# Minibinder swaps against a Syntrophoarchaeum DNA polymerase sliding clamp

Target sequence: MLRRMMMFKSSIRTSVLRGAIDALLAVVDEARFNLKPDGVSVRAVDAANVAMVNLELSNSAFDTYSVDKDITIGLDLTKFLDLLKMGNPDSECEMVLQDSSRLKIKMGSLNYHISLLEPSTIKREPKVPEIELPGEVILKGADFRQGIKAAEAIGDYLVIGIETKPQEVFFMEAEGDVDKVRLELSRDDLFSISVVGEEYVRSMFSIEYLKEMGRVIAGADEVKLRIGNDFPIDISFRLGEGHVRYLLAPRIEAD

Starting binder, 65 residues: MKKALEKIKRLKKMKLSEMDKKNLKVLEKYFKEVDEDKGYGEDDTFAYKEFKELLEIIEKEAEKN

Co-folded model of the target and the binder:
Amino acid sequence: MLRRMMMFKSSIRTSVLRGAIDALLAVVDEARFNLKPDGVSVRAVDAANVAMVNLELSNSAFDTYSVDKDITIGLDLTKFLDLLKMGNPDSECEMVLQDSSRLKIKMGSLNYHISLLEPSTIKREPKVPEIELPGEVILKGADFRQGIKAAEAIGDYLVIGIETKPQEVFFMEAEGDVDKVRLELSRDDLFSISVVGEEYVRSMFSIEYLKEMGRVIAGADEVKLRIGNDFPIDISFRLGEGHVRYLLAPRIEAD
Amino acid sequence: MKKALEKIKRLKKMKLSEMDKKNLKVLEKYFKEVDEDKGYGEDDTFAYKEFKELLEIIEKEAEKN
Repeated sequence: MLRRMMMFKSSIRTSVLRGAIDALLAVVDEARFNLKPDGVSVRAVDAANVAMVNLELSNSAFDTYSVDKDITIGLDLTKFLDLLKMGNPDSECEMVLQDSSRLKIKMGSLNYHISLLEPSTIKREPKVPEIELPGEVILKGADFRQGIKAAEAIGDYLVIGIETKPQEVFFMEAEGDVDKVRLELSRDDLFSISVVGEEYVRSMFSIEYLKEMGRVIAGADEVKLRIGNDFPIDISFRLGEGHVRYLLAPRIEAD
Repeated sequence: MKKALEKIKRLKKMKLSEMDKKNLKVLEKYFKEVDEDKGYGEDDTFAYKEFKELLEIIEKEAEKN
């Protein structure tokens, strides 16, 4: 009998991997992982097709990294994160894939085998065009989360945008039945801000989704937002050695 | 789907900003890929309606000149 062996071997700091998995959990609880010579990637959309997450871990994020050929595996992210939390965050997490059904994990003296999900049972990766948007702002992750947290007490939706007159201002605004909150950050409060070809940009988003993303984004030194009018927001940042990108579809009100 | 691609063919002949030119090329590739993938259904999409609406926005801006 001819036995086919699939081989993936890597080691990475446990805290880096935990951060990456936690970022995915803001959107999905299972995902397809693409293991390629240049690194690990995930692109997933939630069950409602409202949010997308893209994770990139370059092979340079790993202390060792070896893959024989392109491999796709499915993982239960909640289970995987729970296991990663049992190890010392400063330790190395060794991962070995000998076949398509189980992943061996070693963290110090802890040894685990995780059953993999069949990729075909996991929602397909979305096709997403790489659109240039008129608005862009770069700000502290903590400041972006501050606007989200302030809005959580007010209502269900958050308007995010850039006004250009009398001067460029990034804003986050929520209005409830009787209360309203608005965060404003000017050029002096931001790393950068620009709008091309428009007097303003603004879109409205679900706070339910933003609060999950904001929890992760708060740990980023910088977050880049790309904003259009009534258009998905593009949220990108580095989290340690990983690159994370969220897309979130807008809620459109009748005007 | 073929309606989006037909609109793109028309828009390519119009005067567009540089951003709209780039986005139109990206959207053409996207809609072709979606059309060619017969197993890619409504439950697999992300923001498909918003990408189609972007074509209408580009058209309106082009008509202003």

The site combined a hydrophobic pocket, lined by target Met52, Pro232 and Leu247, with the target loop around Lys123 to Ile131. The starting binder placed Phe46, from a loop of its own, in the pocket, while its second and third helices covered target Pro129, Ile131 and Phe231. All structures and outcomes here were computed, and none was confirmed by experiment.

## 1. E33Y and E50A

This mutant was far less likely to bind than the starting design, by the model. Binder Glu50, in the third helix, had lain against target Phe231, Pro232 and Pro250, whereas alanine reached only Pro232. Binder Tyr33 settled against target Lys127, which lost its salt bridge to binder Asp37. Either loss could have been responsible.

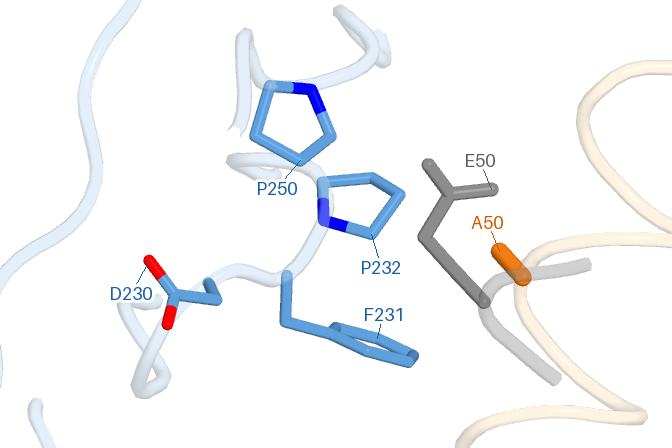
E50A beside target Phe231, Pro232 and Pro250, with the old side chain gray, the new one orange and target residues blue. The close-ups each come from a single predicted structure, whose polar contacts are dashed; the description keeps to bonds found in a majority of the models.

## 2. K22R and N23K

Predicted affinity increased with these second-helix swaps, and the pose shifted. Binder residues 22 and 23 both left target Glu132: Arg22 formed a salt bridge with target Glu198, and Lys23 formed one with target Asp230 while lying along Asn229 and Phe231. Pairing two positive side chains with two acids probably favored the new placement. This mutant became the parent sequence.

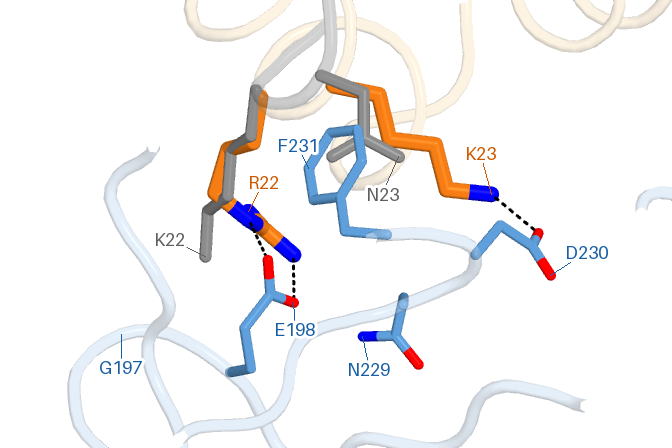
K22R and N23K near target Glu198, Asp230 and Phe231, with the old binder laid onto the new pose.

## 3. F46L and A47Y

Together these loop swaps were expected to hurt. Binder Leu46 kept target Met52 and Leu247 but lost much of the pocket that phenylalanine had filled, along with a backbone hydrogen bond to target Lys127. Binder Tyr47 took over target Ile131, Pro232 and Ala249, apparently without compensating.

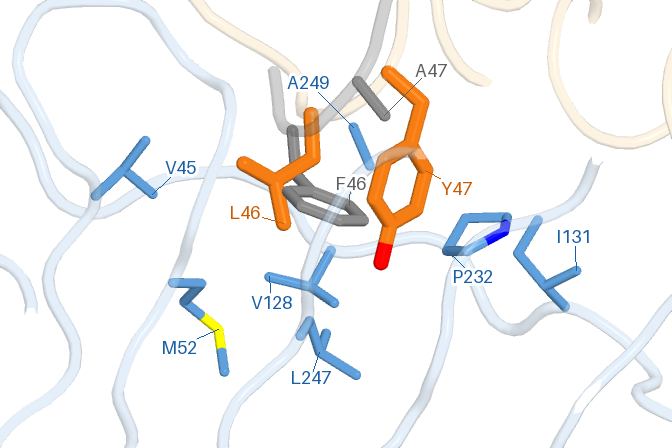
F46L and A47Y among target Met52, Ile131, Pro232, Leu247 and Ala249.

## 4. Y40F

Removing this hydroxyl from the binder loop left predicted affinity about level. The ring still rested on target Arg124 and Lys127 and added Pro126, so the hydroxyl seemed dispensable. Like the other neutral swaps, this one was not carried forward.

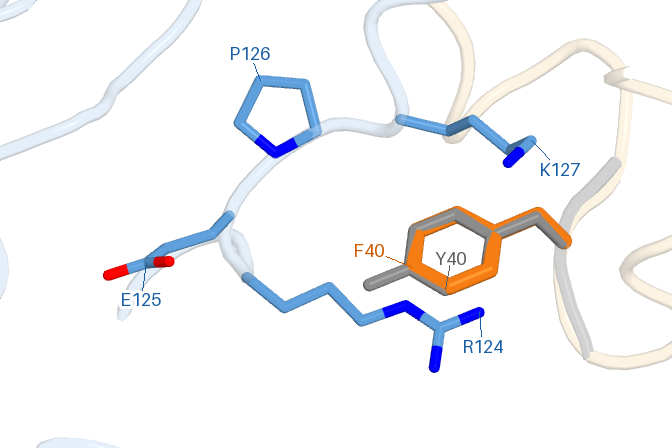
Y40F alongside target Arg124, Pro126 and Lys127.

## 5. K29I and Y30F

The model found this mutant about as likely to bind as the parent sequence. Binder Ile29 gave up lysine's salt bridge with target Glu132, and Phe30 met target Pro129 as tyrosine had. That bridge appeared to contribute little.

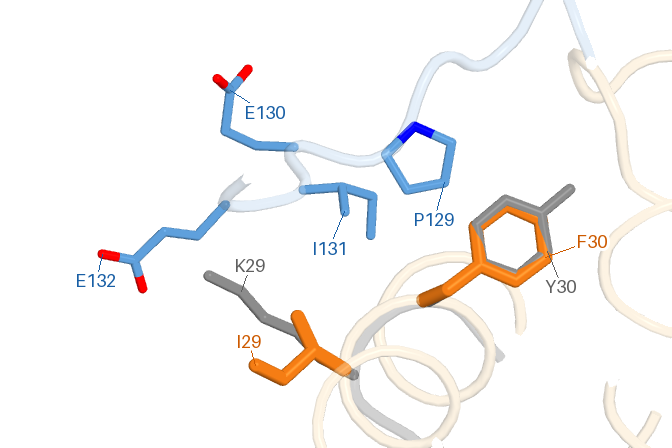
K29I and Y30F near target Pro129, Glu130 and Glu132.

## 6. V26L and F46H

Predicted affinity decreased. Binder Leu26 added target Ile131 to its contact with Phe231. In the pocket, binder His46 hydrogen-bonded to the backbone of target Val50 but lost several hydrophobic neighbors, including Ala51, Leu248 and Ala249. A smaller, polar ring in a nonpolar pocket was the likelier cause, though neither swap was tested alone.

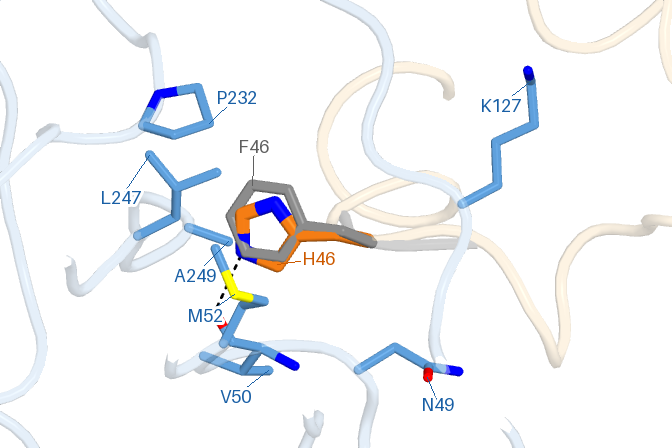
F46H among target Val50, Met52, Pro232 and Leu247.

## 7. D43Q

This swap was expected neither to help nor to hurt. Binder residue 43 hydrogen-bonded to target Asn49 and Lys123 through its backbone, which glutamine supplied just as aspartate had.

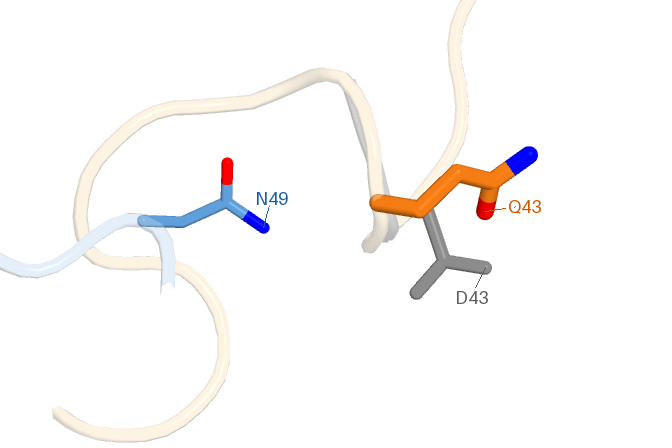
D43Q next to target Asn49.

## 8. V34I and D44F

By the model, this pair made binding less likely. Binder Ile34 made firmer contact with target Pro129. Binder Phe44 lay against target Lys123 and Arg124 but could not replace aspartate's salt bridge with Arg124, and the missing charge plausibly outweighed the added packing.

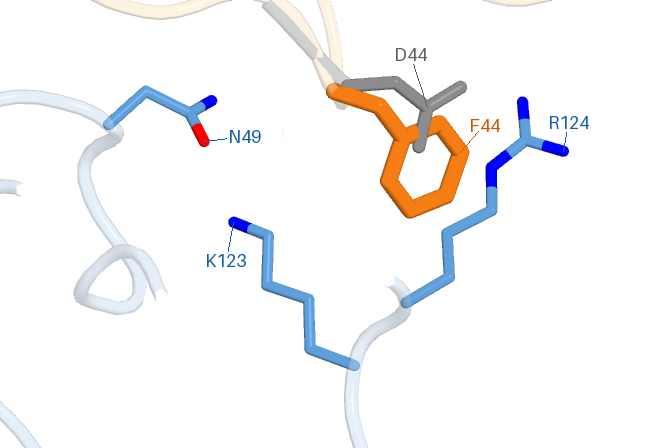
D44F with target Asn49, Lys123 and Arg124.

## 9. A47V and F51Y

Predicted affinity fell sharply. Binder Val47 touched target Ala249 but lost alanine's backbone hydrogen bond with target Asn49. Binder Tyr51 kept target Phe231 and Pro232 while losing Ile131. Branching may have distorted the binder loop, or the hydroxyl may have suited the hydrophobic patch poorly.

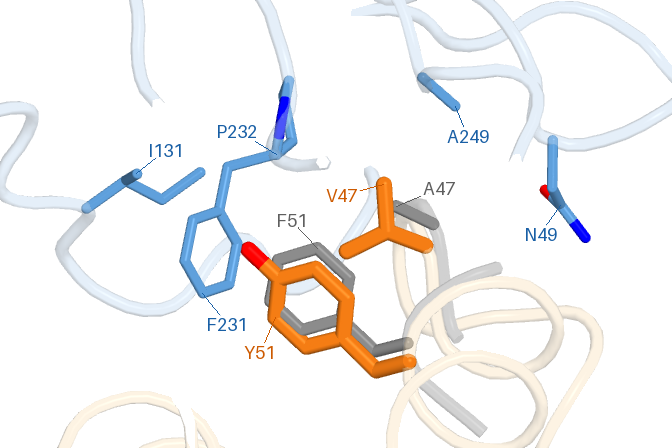
A47V and F51Y near target Asn49, Ile131, Phe231 and Ala249.

## 10. V26R

Arginine here made no appreciable difference to predicted affinity. It kept valine's contact with target Phe231 and added salt bridges to target Glu132 and Glu198, while binder Lys23 slipped off Phe231. The contacts did not explain why the extra bridges brought no gain.

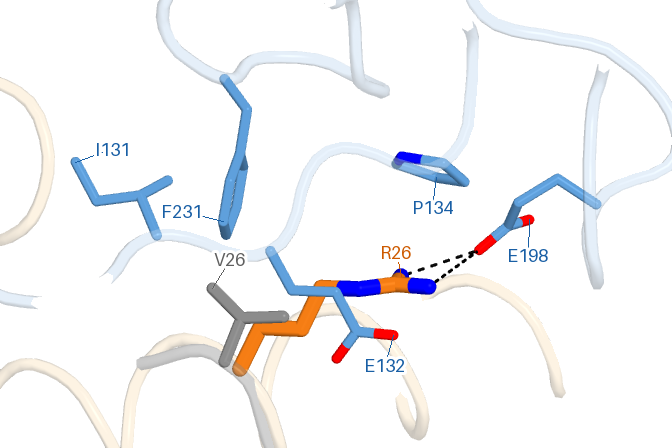
V26R among target Glu132, Glu198 and Phe231.

## 11. Y30V

This mutant was more likely to bind, by the model. Binder Tyr30 had touched only target Pro129, whereas valine met both Pro129 and Ile131. Nearby, binder Val26 gained target Ile131 and binder Leu27 gained target Phe231. Since phenylalanine at position 30 had changed little in a double mutant, removing the ring probably let the helix sit more snugly. The swap joined K22R and N23K in the parent sequence.

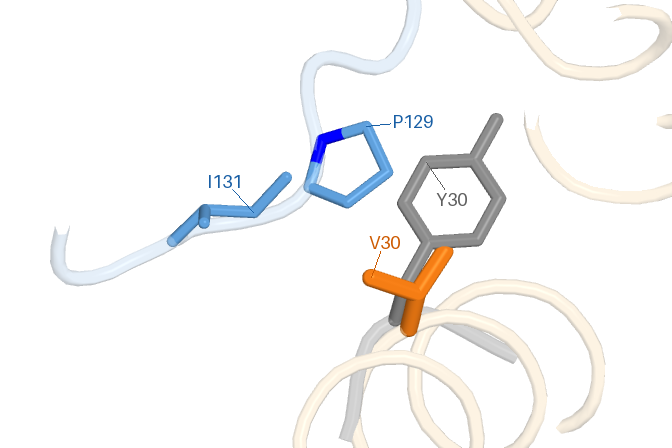
Y30V against target Pro129 and Ile131.

## 12. E50P and F51M

These third-helix swaps were expected to hurt. Binder Pro50 lost glutamate's contact with target Pro250, and Met51 only grazed the surface where phenylalanine had covered target Ile131, Phe231 and Pro232. Proline may also have strained the helix.

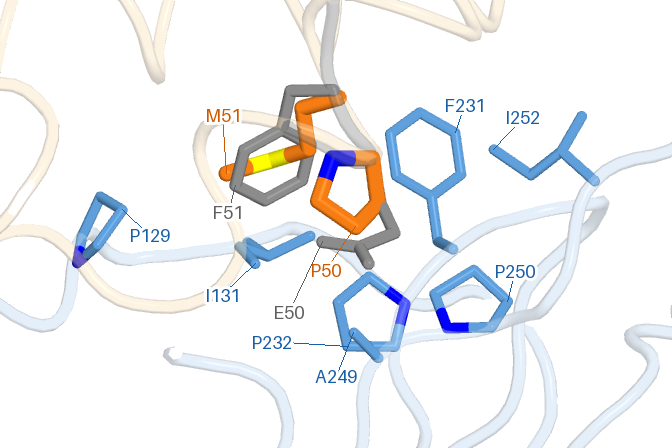
E50P and F51M facing target Ile131, Phe231, Pro232 and Pro250.

## 13. V26T and D44E

Predicted affinity held roughly steady. Binder Thr26 kept target Phe231 but lost Ile131. Binder Glu44 preserved both the salt bridge with target Arg124 and the backbone hydrogen bond with Lys127, suggesting that charge mattered more than length there.

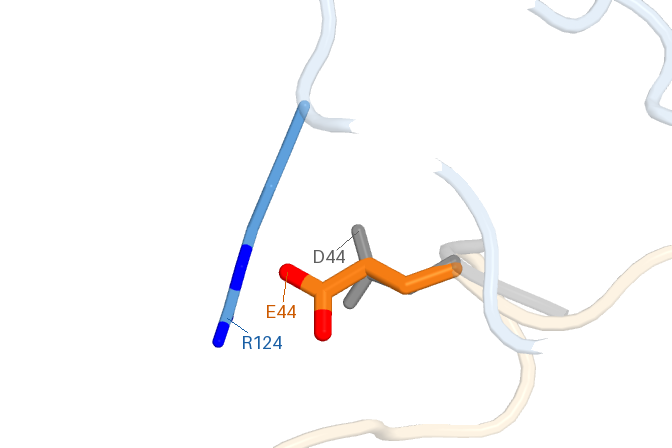
D44E beside target Arg124.

## 14. M19L and K60R

The modelled chance of binding scarcely moved. Binder Leu19 kept methionine's contact with target Asn229 but lost Tyr200, and binder Arg60 just brushed target Ala254. Both positions seemed peripheral.

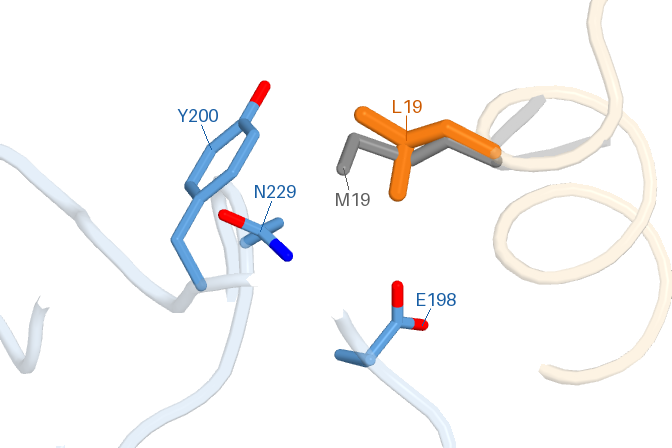
M19L near target Tyr200 and Asn229.

## 15. K23R and L27F

A large decrease in predicted affinity followed these swaps. Binder Arg23 hydrogen-bonded to the backbone of target Asn229 but lost lysine's salt bridge with Asp230. Binder Phe27 stayed on target Phe231, while binder Met19, Arg22 and Val30 each lost some packing. The broken bridge, or a bulkier ring displacing the helix, could explain the drop.

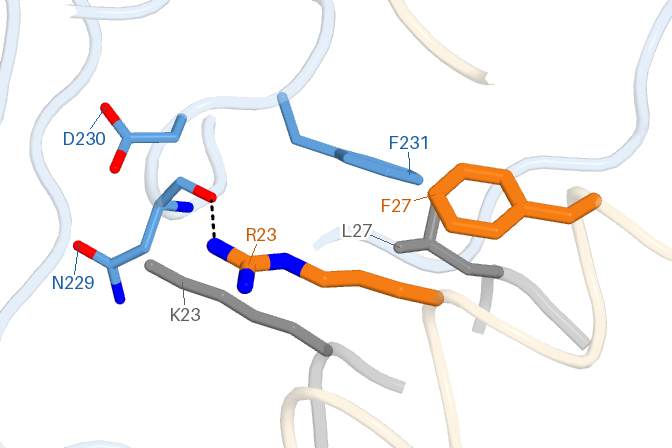
K23R and L27F by target Asn229, Asp230 and Phe231.

## 16. D44E and T45V

This mutant's predicted affinity was similar to that of the parent sequence. Binder Glu44 again paired with target Arg124, and binder Val45, close to threonine in shape, kept the same contacts with target Lys127 and Pro129.

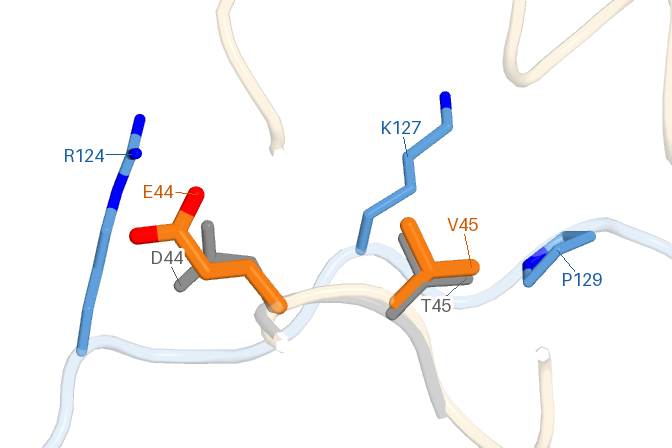
D44E and T45V along target Arg124, Lys127 and Pro129.

## 17. M19R and G39E

Binding was about equally likely with these swaps, by the model. Binder Arg19 formed a salt bridge with target Glu198 and hydrogen bonds with Tyr200, and binder Glu39 added a bridge to target Arg124. Small losses at binder Tyr40 and Thr45, or the cost of drawing charges out of water, may have offset them.

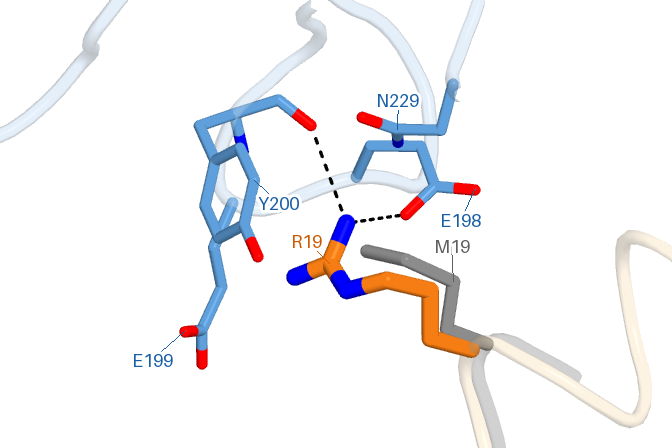
M19R near target Glu198, Tyr200 and Asn229.

## What the predictions favor

The best design was mutant 11, which carried K22R, N23K and Y30V. It had a confidently predicted interface and was more likely to bind than the starting design, by the model.

Final binder: MKKALEKIKRLKKMKLSEMDKRKLKVLEKVFKEVDEDKGYGEDDTFAYKEFKELLEIIEKEAEKN

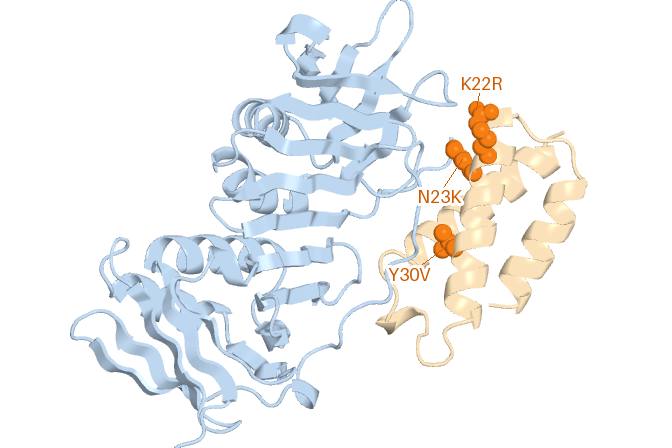
The whole final complex, with the target pale blue, the binder pale orange and side chains that differ from the start as orange spheres.

The predictions favored a hydrophobic core with phenylalanine at two binder positions: 46, in the pocket of target Met52, Pro232 and Leu247, and 51, on target Ile131, Phe231 and Pro232. Every mutant replacing either fared worse, although each carried a second swap. Binder position 30 did best with compact valine against target Pro129 and Ile131.

Around that core, the model preferred binder Arg22 and Lys23 facing target Glu198 and Asp230, and either acid at binder position 44 facing target Arg124. Binder positions 19, 26, 40, 43 and 45 tolerated change, but additional salt bridges brought no predicted gain.

On the evidence of paired swaps, the changes to avoid were enlarging binder Ala47, replacing Glu50 with alanine or proline, removing the charge at position 44, and combining Arg23 with Phe27.